Antibody recognition of UPF0147 protein JJE19_06225

The target is the UPF0147 protein JJE19_06225, or possibly one domain of it. Its site is largely helical and mixes nonpolar side chains with charged and polar ones.

Target sequence: MKVADKEEIVKKCTEMLEELMGDITVPRNIRRSTSAVKNKLLNGDDPLAVRVATVISDLDELTANPNVPSHTRALVWSIVSQLETIAVDE

Starting antibody Fv: VH: EVQLVQSGAEVKKPGSSVKVSCKASGGTSKIYIISWVRQAPGQGLEWMGGILIFLGTPNYAQKFQGRVTITADESTSTAYMELSSLRSEDTAVYYCARSDFGHLFLLGSWGQGTLVTVSS VL: NFMLTQPHSVSESPGKTVTISCTRSSGSIGSVDVYWYQQRPGSAPTTVIYRNTNRPSGVPDRFSGSIDSSSNSASLTISGLKTEDEADYYCQSDLDKGIILVFGGGTKLTVL

Predicted complex (target, then binder):
């Protein structure tokens, strides 16, 4: 996978996370968790592959939370699916 | 106002493939899903799969895994459904339906349907 | 994966009340949201109930949805039946995993 393709995936996943952060139907603690995930993806000191693996783990935990609305869970699963294409590209 | 416009009816032979298009217009979010739902004559609705247009990530019903391919062109807001290895029992009306952000499991808007007839 | 089971047909007289059930085969009905669609012959379906109990704008309040945990089912109730309610009705949910949906088999409502 080219570097530009990985950058585009990260950009799109970030935009989706931003939409979730602004969705008032989502409980505040869930929106904060989403914001923390976005920051880890964009701003961490580790290599991208490591940040992506960490973010995937955090998002999986988020989908197990019973307070997460079903539409939020569905979007999070879609984000994980995209990020997994980066994580498995070795 | 969301509108979904599908490509026209098709007549196909067994063993061939069909590709149906669905162009979405209107709506307030770039985050939406296009689902494909078919209905054989006199039968019920059957969800085949869907695609989150913004990411291009498809999901498929187990029954259709391996035979259906769903793709999207975000720049034209168009989804495509391709069904391969057609059989007579694939004769049906094929609908696309749209789910918007906030209600991703709701098929809130429907295309007009595309009749695909598979006959020798 | 699970299935949603509906009666094949129901009938009732104008002005009366009918209930259409939608039973989940395995796992809890409470773990998913249920959607209801009306389909008239030759037309695409339209939404009558979303997320278990909510009516879209324009749907009469004689249409209502409910969930019954004890029978593991959802129900569409139509009171004050009118001849225009004669249609096929489908329940639908997600499969409790990702963006994967499932329909019930559909119910033909006859208003006699």
């Amino acid at each position: 996978m080219k570097v530009a393709d990985k950058e585009e995936i990260v950009k799109k996943c970030t935009e989706m996370l931003e939409e979730l952060m602004g969705d008032i139907t989502v409980p505040r603690n869930i929106r904060r968790s989403t914001s923390a995930v976005k920051n880890k993806l964009l701003n961490g000191d580790d290599p991208l592959a490591v940040r992506v693996a960490t973010v995937i783990s955090d998002l999986d935990e988020l989908t197990a939370n019973p307070n997460v609305p079903s539409h939020t869970r569905a979007l999070v699963w879609s984000i994980v699916s995209q990020l997994e294409t980066i994580a498995v590209d070795e | 106002e969301v509108q979904l416009v599908q490509s026209g009816a098709e007549v196909k032979k067994p063993g061939s493939s069909v590709k149906v298009s669905c162009k979405a217009s209107g709506g307030t979010s770039k985050i939406y899903i296009i689902s494909w739902v078919r209905q054989a004559p006199g039968q019920g609705l059957e969800w085949m799969g869907g695609i989150l247009i913004f990411l291009g990530t498809p999901n498929y019903a187990q029954k259709f895994q391996g035979r259906v391919t769903i793709t999207a062109d975000e720049s034209t807001s168009t989804a495509y459904m391709e069904l391969s290895s057609l059989r007579s029992e694939d004769t049906a009306v094929y609908y696309c339906a749209r789910s918007d952000f906030g209600h991703l499991f709701l098929l809130g808007s429907w295309g007009q349907g595309t009749l695909v007839t598979v006959s020798s | 994966n699970f299935m949603l089971t509906q009666p094949h047909s129901v009938s009732e007289s104008p002005g009366k009340t009918v209930t259409i059930s939608c039973t989940r085969s395995s796992g809890s009905i409470g773990s998913v949201d249920v959607y209801w669609y009306q389909q008239r012959p030759g037309s695409a379906p339209t939404t009558v109930i979303y997320r278990n109990t909510n009516r879209p704008s324009g749907v009469p309040d004689r249409f209502s949805g409910s969930i019954d945990s004890s029978s593991n089912s959802a129900s569409l109730t139509i009171s004050g039946l009118k001849t225009e309610d004669e249609a096929d009705y489908y329940c639908q949910s997600d499969l409790d995993k990702g963006i994967i949906l499932v329909f019930g088999g559909g119910t033909k409502l006859t208003v006699l």

All structures and binding outcomes here are computed predictions, with no measured affinities behind them. The prefixes H: and L: mark the antibody's heavy and light chains, and target residues carry no prefix. Numbering runs sequentially along each chain.

In the starting model, CDR-H1 and CDR-H2 meet K12, E15, M16 and E19, with H:L55 also reaching S78 and Q82. CDR-H3 lies against E19, L20, the loop residue D23, and S70, A74 and L75. The light chain touches S70 and A74. Each trial is compared with the reference, the best design up to that point, beginning with this one.

Trial 1 makes the edit H:L104W in CDR-H3, and computed binding is about unchanged. Leucine rests against L75, while tryptophan covers both L75 and H71. The wider reach of the indole brings no net benefit, and leucine stays.

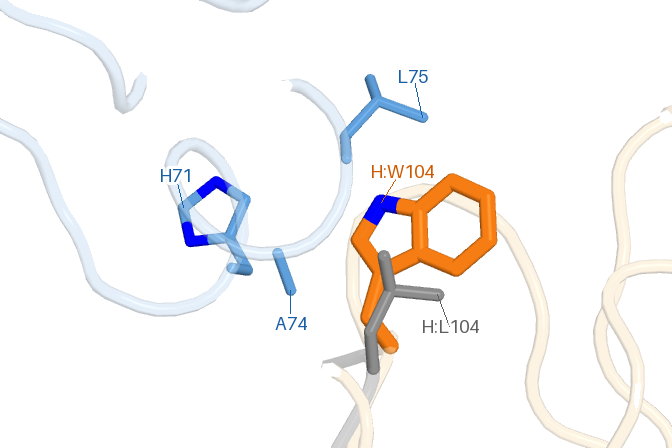
H:L104W is shown with the old side chain in gray, the new one in orange, and target residues H71, A74 and L75 in blue. Only one of the repeated predictions is pictured each time, with dashes for its possible hydrogen bonds; the text follows the consensus of the predictions, so the two can differ.

Trial 2, L:K97R in CDR-L3, comes out level with the reference in the prediction. Lysine only grazes W77, and arginine finds no lasting partner. Both are positively charged and neither appears to contribute much, so the edit is not kept.

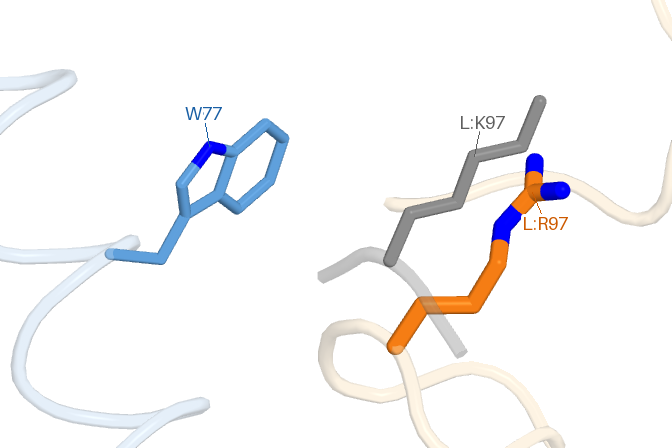
L:K97R is shown with target residue W77.

Trial 3 introduces H:L104I, and computed binding goes up sharply. Isoleucine keeps the contact with L75 and adds H71, while L:D96 gains a salt bridge to R73. Since tryptophan also reaches H71, touching that residue cannot be the whole explanation. The compact, beta-branched shape may seat the loop better against the helix. This design becomes the reference.

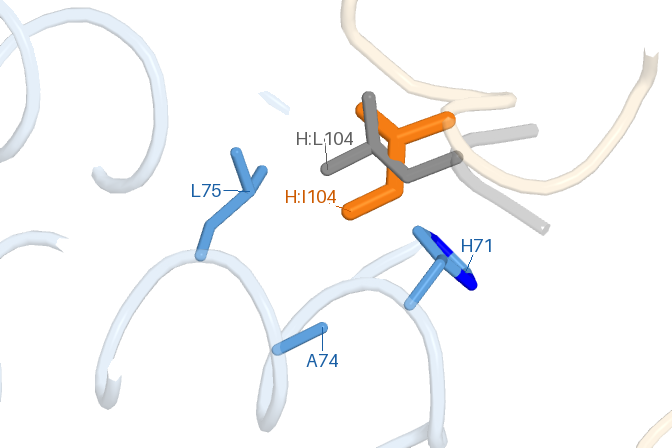
H:L104I appears beside target residues H71, A74 and L75.

In trial 4, H:F54L in CDR-H2 comes out far behind in the prediction. Like phenylalanine, leucine lies against K12, E15 and M16 and makes a backbone hydrogen bond to K12, so the local contacts do not explain the drop. Elsewhere, H:T57 leaves Q82 and the salt bridge from L:D96 to R73 opens. The flat ring may help hold the whole antibody in register, and it is retained.

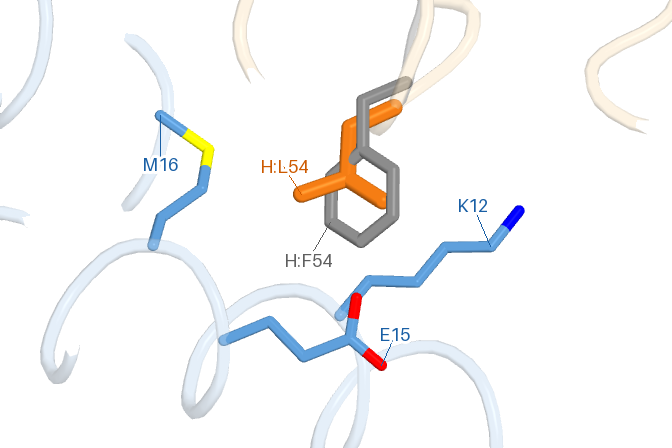
H:F54L is drawn with target residues K12, E15 and M16.

Trial 5 combines H:L55V in CDR-H2 with L:D33Y in CDR-L1, and computed binding goes down. Leucine spans K12, M16, S78 and Q82, whereas the shorter valine holds only K12 and Q82. Tyrosine leans on H71, replacing the aspartate's faint contact with S70. Other residues adjust: H:I31 loses E19, H:F101 trades D23 for M16, and H:K30 comes near the like-charged K11. Poorer coverage by valine is a plausible cause, but the two edits cannot be separated. Neither is kept.

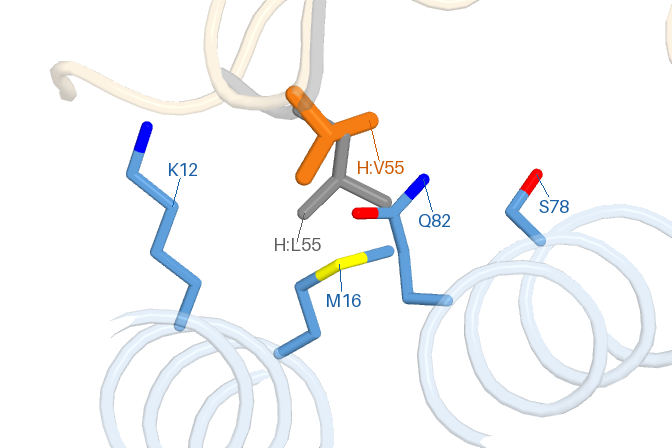
H:L55V is shown among target residues K12, M16, S78 and Q82.

Trial 6 pairs H:L52T in CDR-H2 with H:G102H in CDR-H3, and the pair falls behind in the prediction. H:L52 skims M16 and S78 in the reference, while threonine has no stable contact. Histidine rests on D23 and hydrogen bonds to it, where glycine only brushes D23 and H71. H:T57 also loses Q82. Any benefit from the new hydrogen bond seems to be outweighed, and the reference stands.

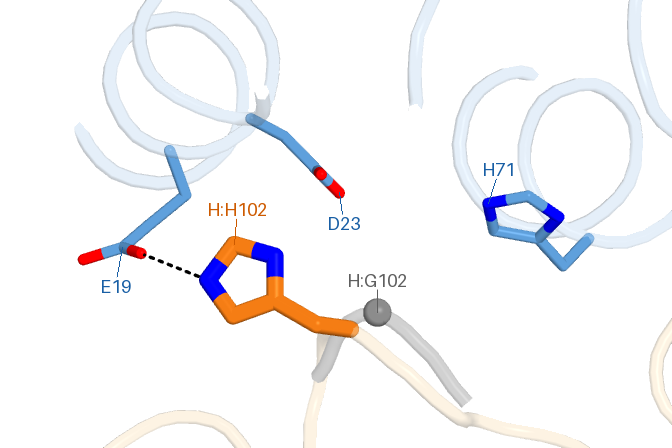
H:G102H is shown with target residues E19, D23 and H71.

With H:L52T and the CDR-L3 edit L:D94L in trial 7, computed binding goes down steeply. Threonine again gives up the light contacts with M16 and S78, and H:T57 again parts from Q82. Leucine loses the aspartate's marginal contact with S70 and offers no side-chain acceptor for its hydroxyl. Suspicion falls on H:L52T as the edit shared with trial 6, and the deeper drop may reflect a polar preference near S70, but neither edit is isolated. Both are set aside.

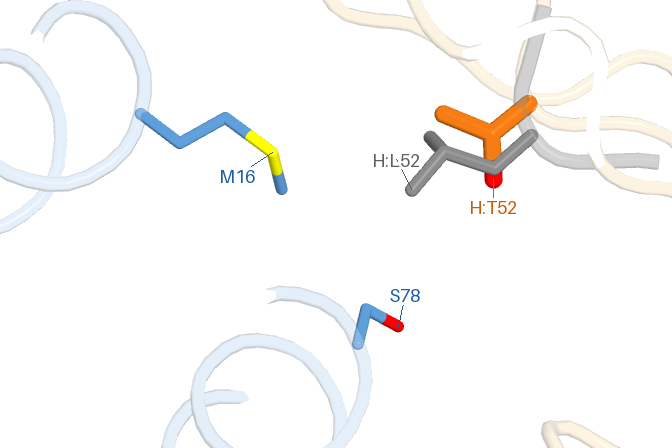
H:L52T appears with target residues M16 and S78.

Trial 8, H:F101M in CDR-H3, comes out behind in the prediction. Methionine preserves the contacts with E19, L20 and L75 but loses D23. A broad, rigid ring probably fills this space between helices better than a slim, flexible chain, and phenylalanine stays.

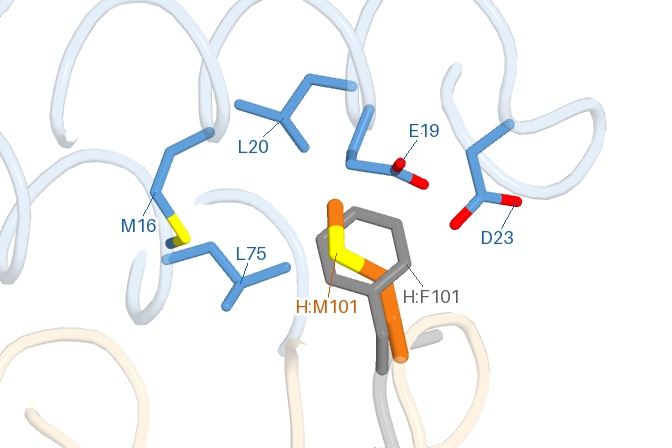
H:F101M is drawn with target residues M16, E19, L20, D23 and L75.

Trial 9 makes H:G102R and L:D94E together, and computed binding goes up. In place of glycine's glancing contacts, arginine lies along D23, forms a salt bridge with it and makes a backbone hydrogen bond to H71. Glutamate, a methylene longer than aspartate, turns a marginal approach to S70 into a hydrogen bond. Both suit their polar partners, though this trial alone cannot divide the credit. Both enter the reference.

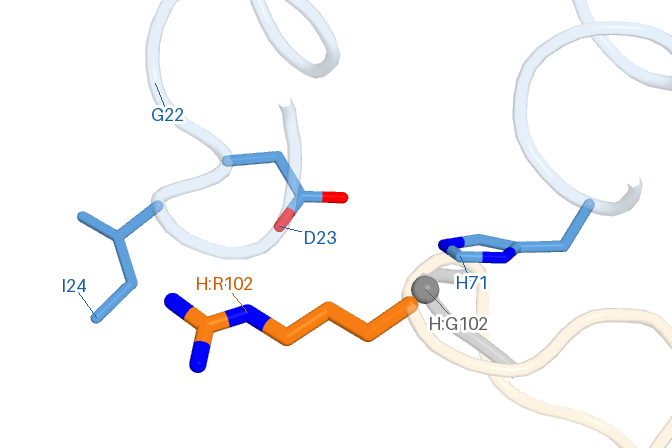
H:G102R is shown with target residues G22, D23, I24 and H71.

Trial 10 applies H:I104L, restoring the starting residue, and computed binding goes down. Leucine holds L75 but lets go of H71, with no contact changes elsewhere. This agrees with trial 3 and suggests that the branching of the side chain matters, since the two residues are isomers. Isoleucine remains.

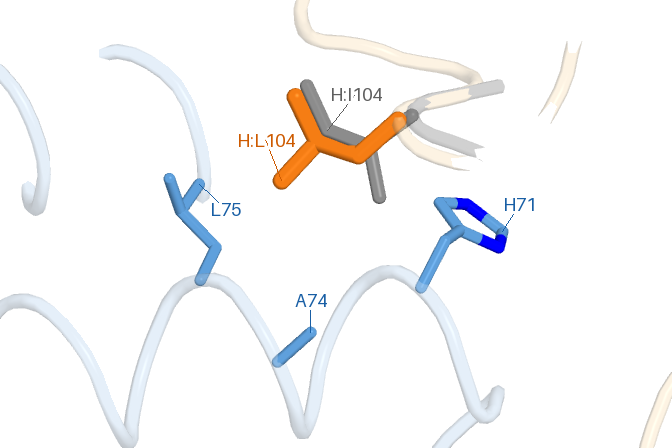
H:I104L appears beside target residues H71, A74 and L75.

In trial 11, H:I31Y in CDR-H1 and H:F105H in CDR-H3 leave the design far behind in the prediction. Tyrosine meets M16 and E19 as isoleucine does, while histidine sits against S70 instead of the phenylalanine's partners, H71 and A74. The hydrogen bonds from H:R102 to H71 and from L:E94 to S70 disappear, although H:L55 gains C13 and I79. The antibody seems to shift on the site, whether from the tyrosine's bulk, the histidine's polarity or both. Neither edit is carried forward.

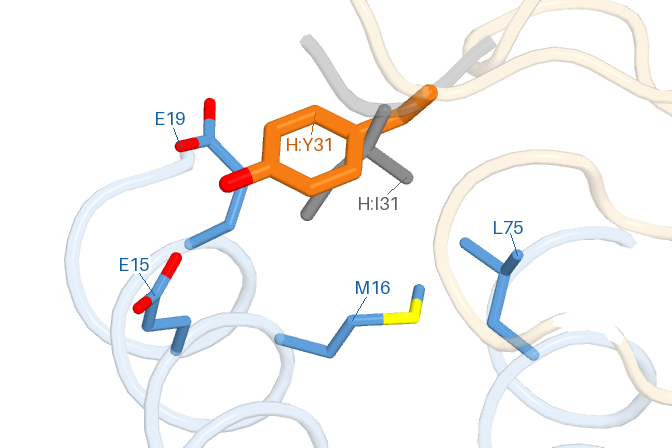
H:I31Y is drawn with target residues E15, M16, E19 and L75.

Trial 12 is H:R102G, and computed binding holds about steady. Glycine gives up the salt bridge and close contact with D23 and the backbone bond to H71, and L:D33 loses a hydrogen bond to S70. An exposed ion pair may barely repay the cost of shedding water and ordering a long side chain. Because this variant retains L:E94, it points to L:D94E as the likelier source of the gain in trial 9. The reference keeps its arginine.

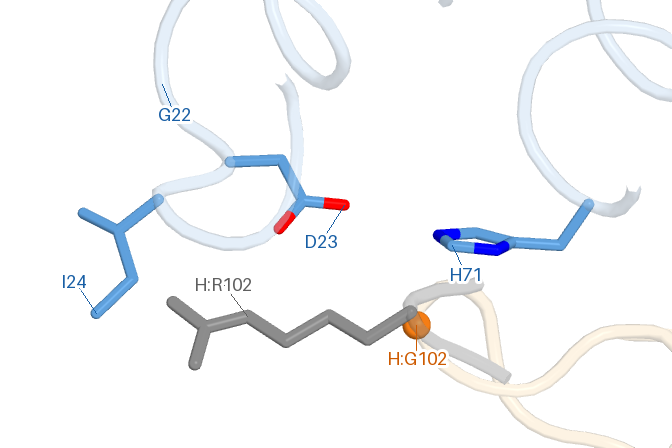
H:R102G is shown with target residues G22, D23, I24 and H71.

Trial 13 joins H:I31V with L:D33N and comes out behind in the prediction. Valine, a carbon smaller, still touches M16 but no longer reaches E19. Neutral asparagine only brushes S70, to which the aspartate hydrogen bonds, and H:R102 loses its backbone bond to H71. Either edit could account for the decline, and the reference is unchanged.

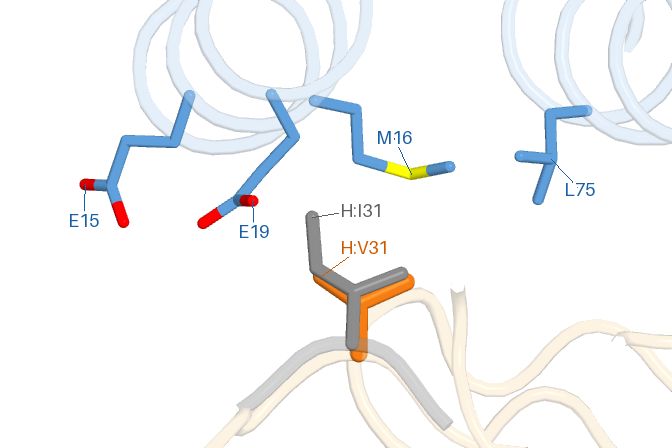
H:I31V appears with target residues E15, M16, E19 and L75.

Under H:F54V in trial 14, computed binding goes down by a wide margin. Valine keeps the backbone hydrogen bond to K12 and touches K12 and M16, but it loses E15, while H:L52 settles against M16. Together with trial 4, this suggests that smaller aliphatic groups cannot replace the aromatic face on this helix. Phenylalanine stays.

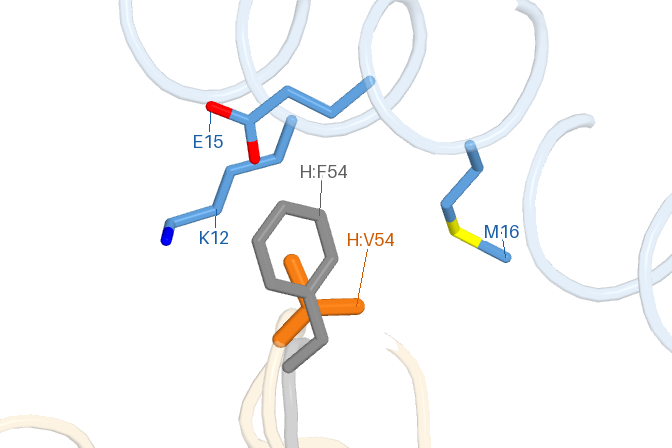
H:F54V is drawn with target residues K12, E15 and M16.

Trial 15, L:S31T in CDR-L1, makes no appreciable difference to the prediction. Serine and threonine both lie at the limit of contact with S70, and the added methyl group finds no new partner. The reference keeps serine.

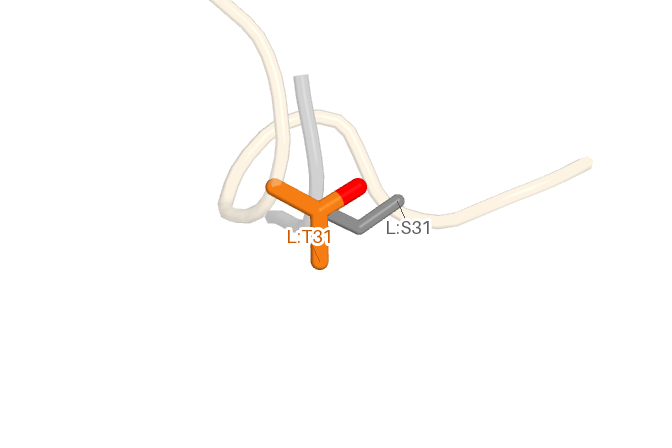
L:S31T is shown alone, with no target residue near enough to be drawn.

Trial 16 places L:G98L in CDR-L3, and the design comes out ahead in the prediction. Glycine grazes A74 and W77, leucine has no persistent target contact, and L:D33 loses its hydrogen bond to S70. These contacts do not explain the gain. Replacing a flexible glycine may steady the loop, although that is conjecture. The edit joins the reference.

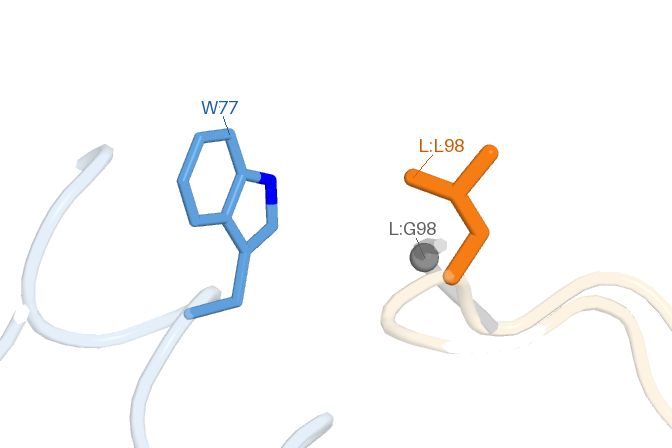
L:G98L appears with target residue W77.

Trial 17 combines H:L55D with L:S31M, and computed binding goes down sharply. In the reference, H:L55 lies among K12, M16, S78 and Q82, and L:S31 makes a backbone hydrogen bond to R73. The variant cannot be placed reliably on the target, so its contacts are unknown. Burying a carboxylate beside M16 would probably be costly, but a contribution from L:S31M cannot be excluded. Neither edit is kept.

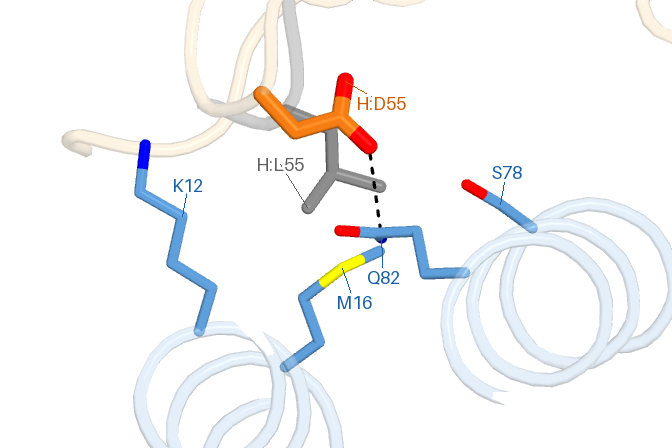
H:L55D is shown with target residues K12, M16, S78 and Q82.

The best design of the series is that of trial 16, which carries H:G102R, H:L104I, L:D94E and L:G98L. It comes out far ahead of the start in the prediction, and its interface is modelled with confidence.

Final antibody Fv: VH: EVQLVQSGAEVKKPGSSVKVSCKASGGTSKIYIISWVRQAPGQGLEWMGGILIFLGTPNYAQKFQGRVTITADESTSTAYMELSSLRSEDTAVYYCARSDFRHIFLLGSWGQGTLVTVSS VL: NFMLTQPHSVSESPGKTVTISCTRSSGSIGSVDVYWYQQRPGSAPTTVIYRNTNRPSGVPDRFSGSIDSSSNSASLTISGLKTEDEADYYCQSELDKLIILVFGGGTKLTVL

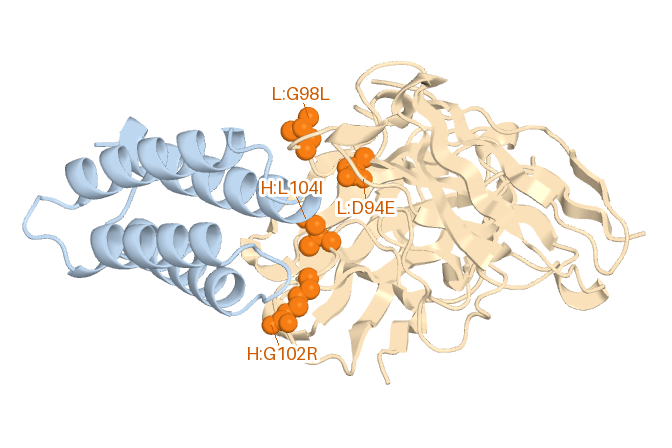
The whole final complex is shown with the target in pale blue, the antibody in pale orange, and the side chains that differ from the start as orange spheres.

Against this target, the predictions favor closely fitted nonpolar side chains from the heavy chain. The clearest preferences, each supported by single edits, are phenylalanine at H:54 over K12, E15 and M16, phenylalanine at H:101 against E19, L20 and L75, and isoleucine at H:104 against H71 and L75. Paired edits give less certain support to isoleucine at H:31, leucine at H:52 and H:55, and phenylalanine at H:105.

Around this core, the favored design offers polar partners. Glutamate at L:94 is long enough to hydrogen bond to S70, and salt bridges join L:D96 to R73, H:K30 to E15 and the framework residue H:E74 to K12, although those bridging residues are not themselves varied. Arginine at H:102 complements D23, but glycine does about as well. Leucine is preferred to glycine at L:98 for reasons the contacts leave open. The predictions argue against replacing the rings at H:54 and H:101 with smaller or more flexible groups and, more tentatively, against shortening the other nonpolar contact residues or putting polar or charged groups in their place.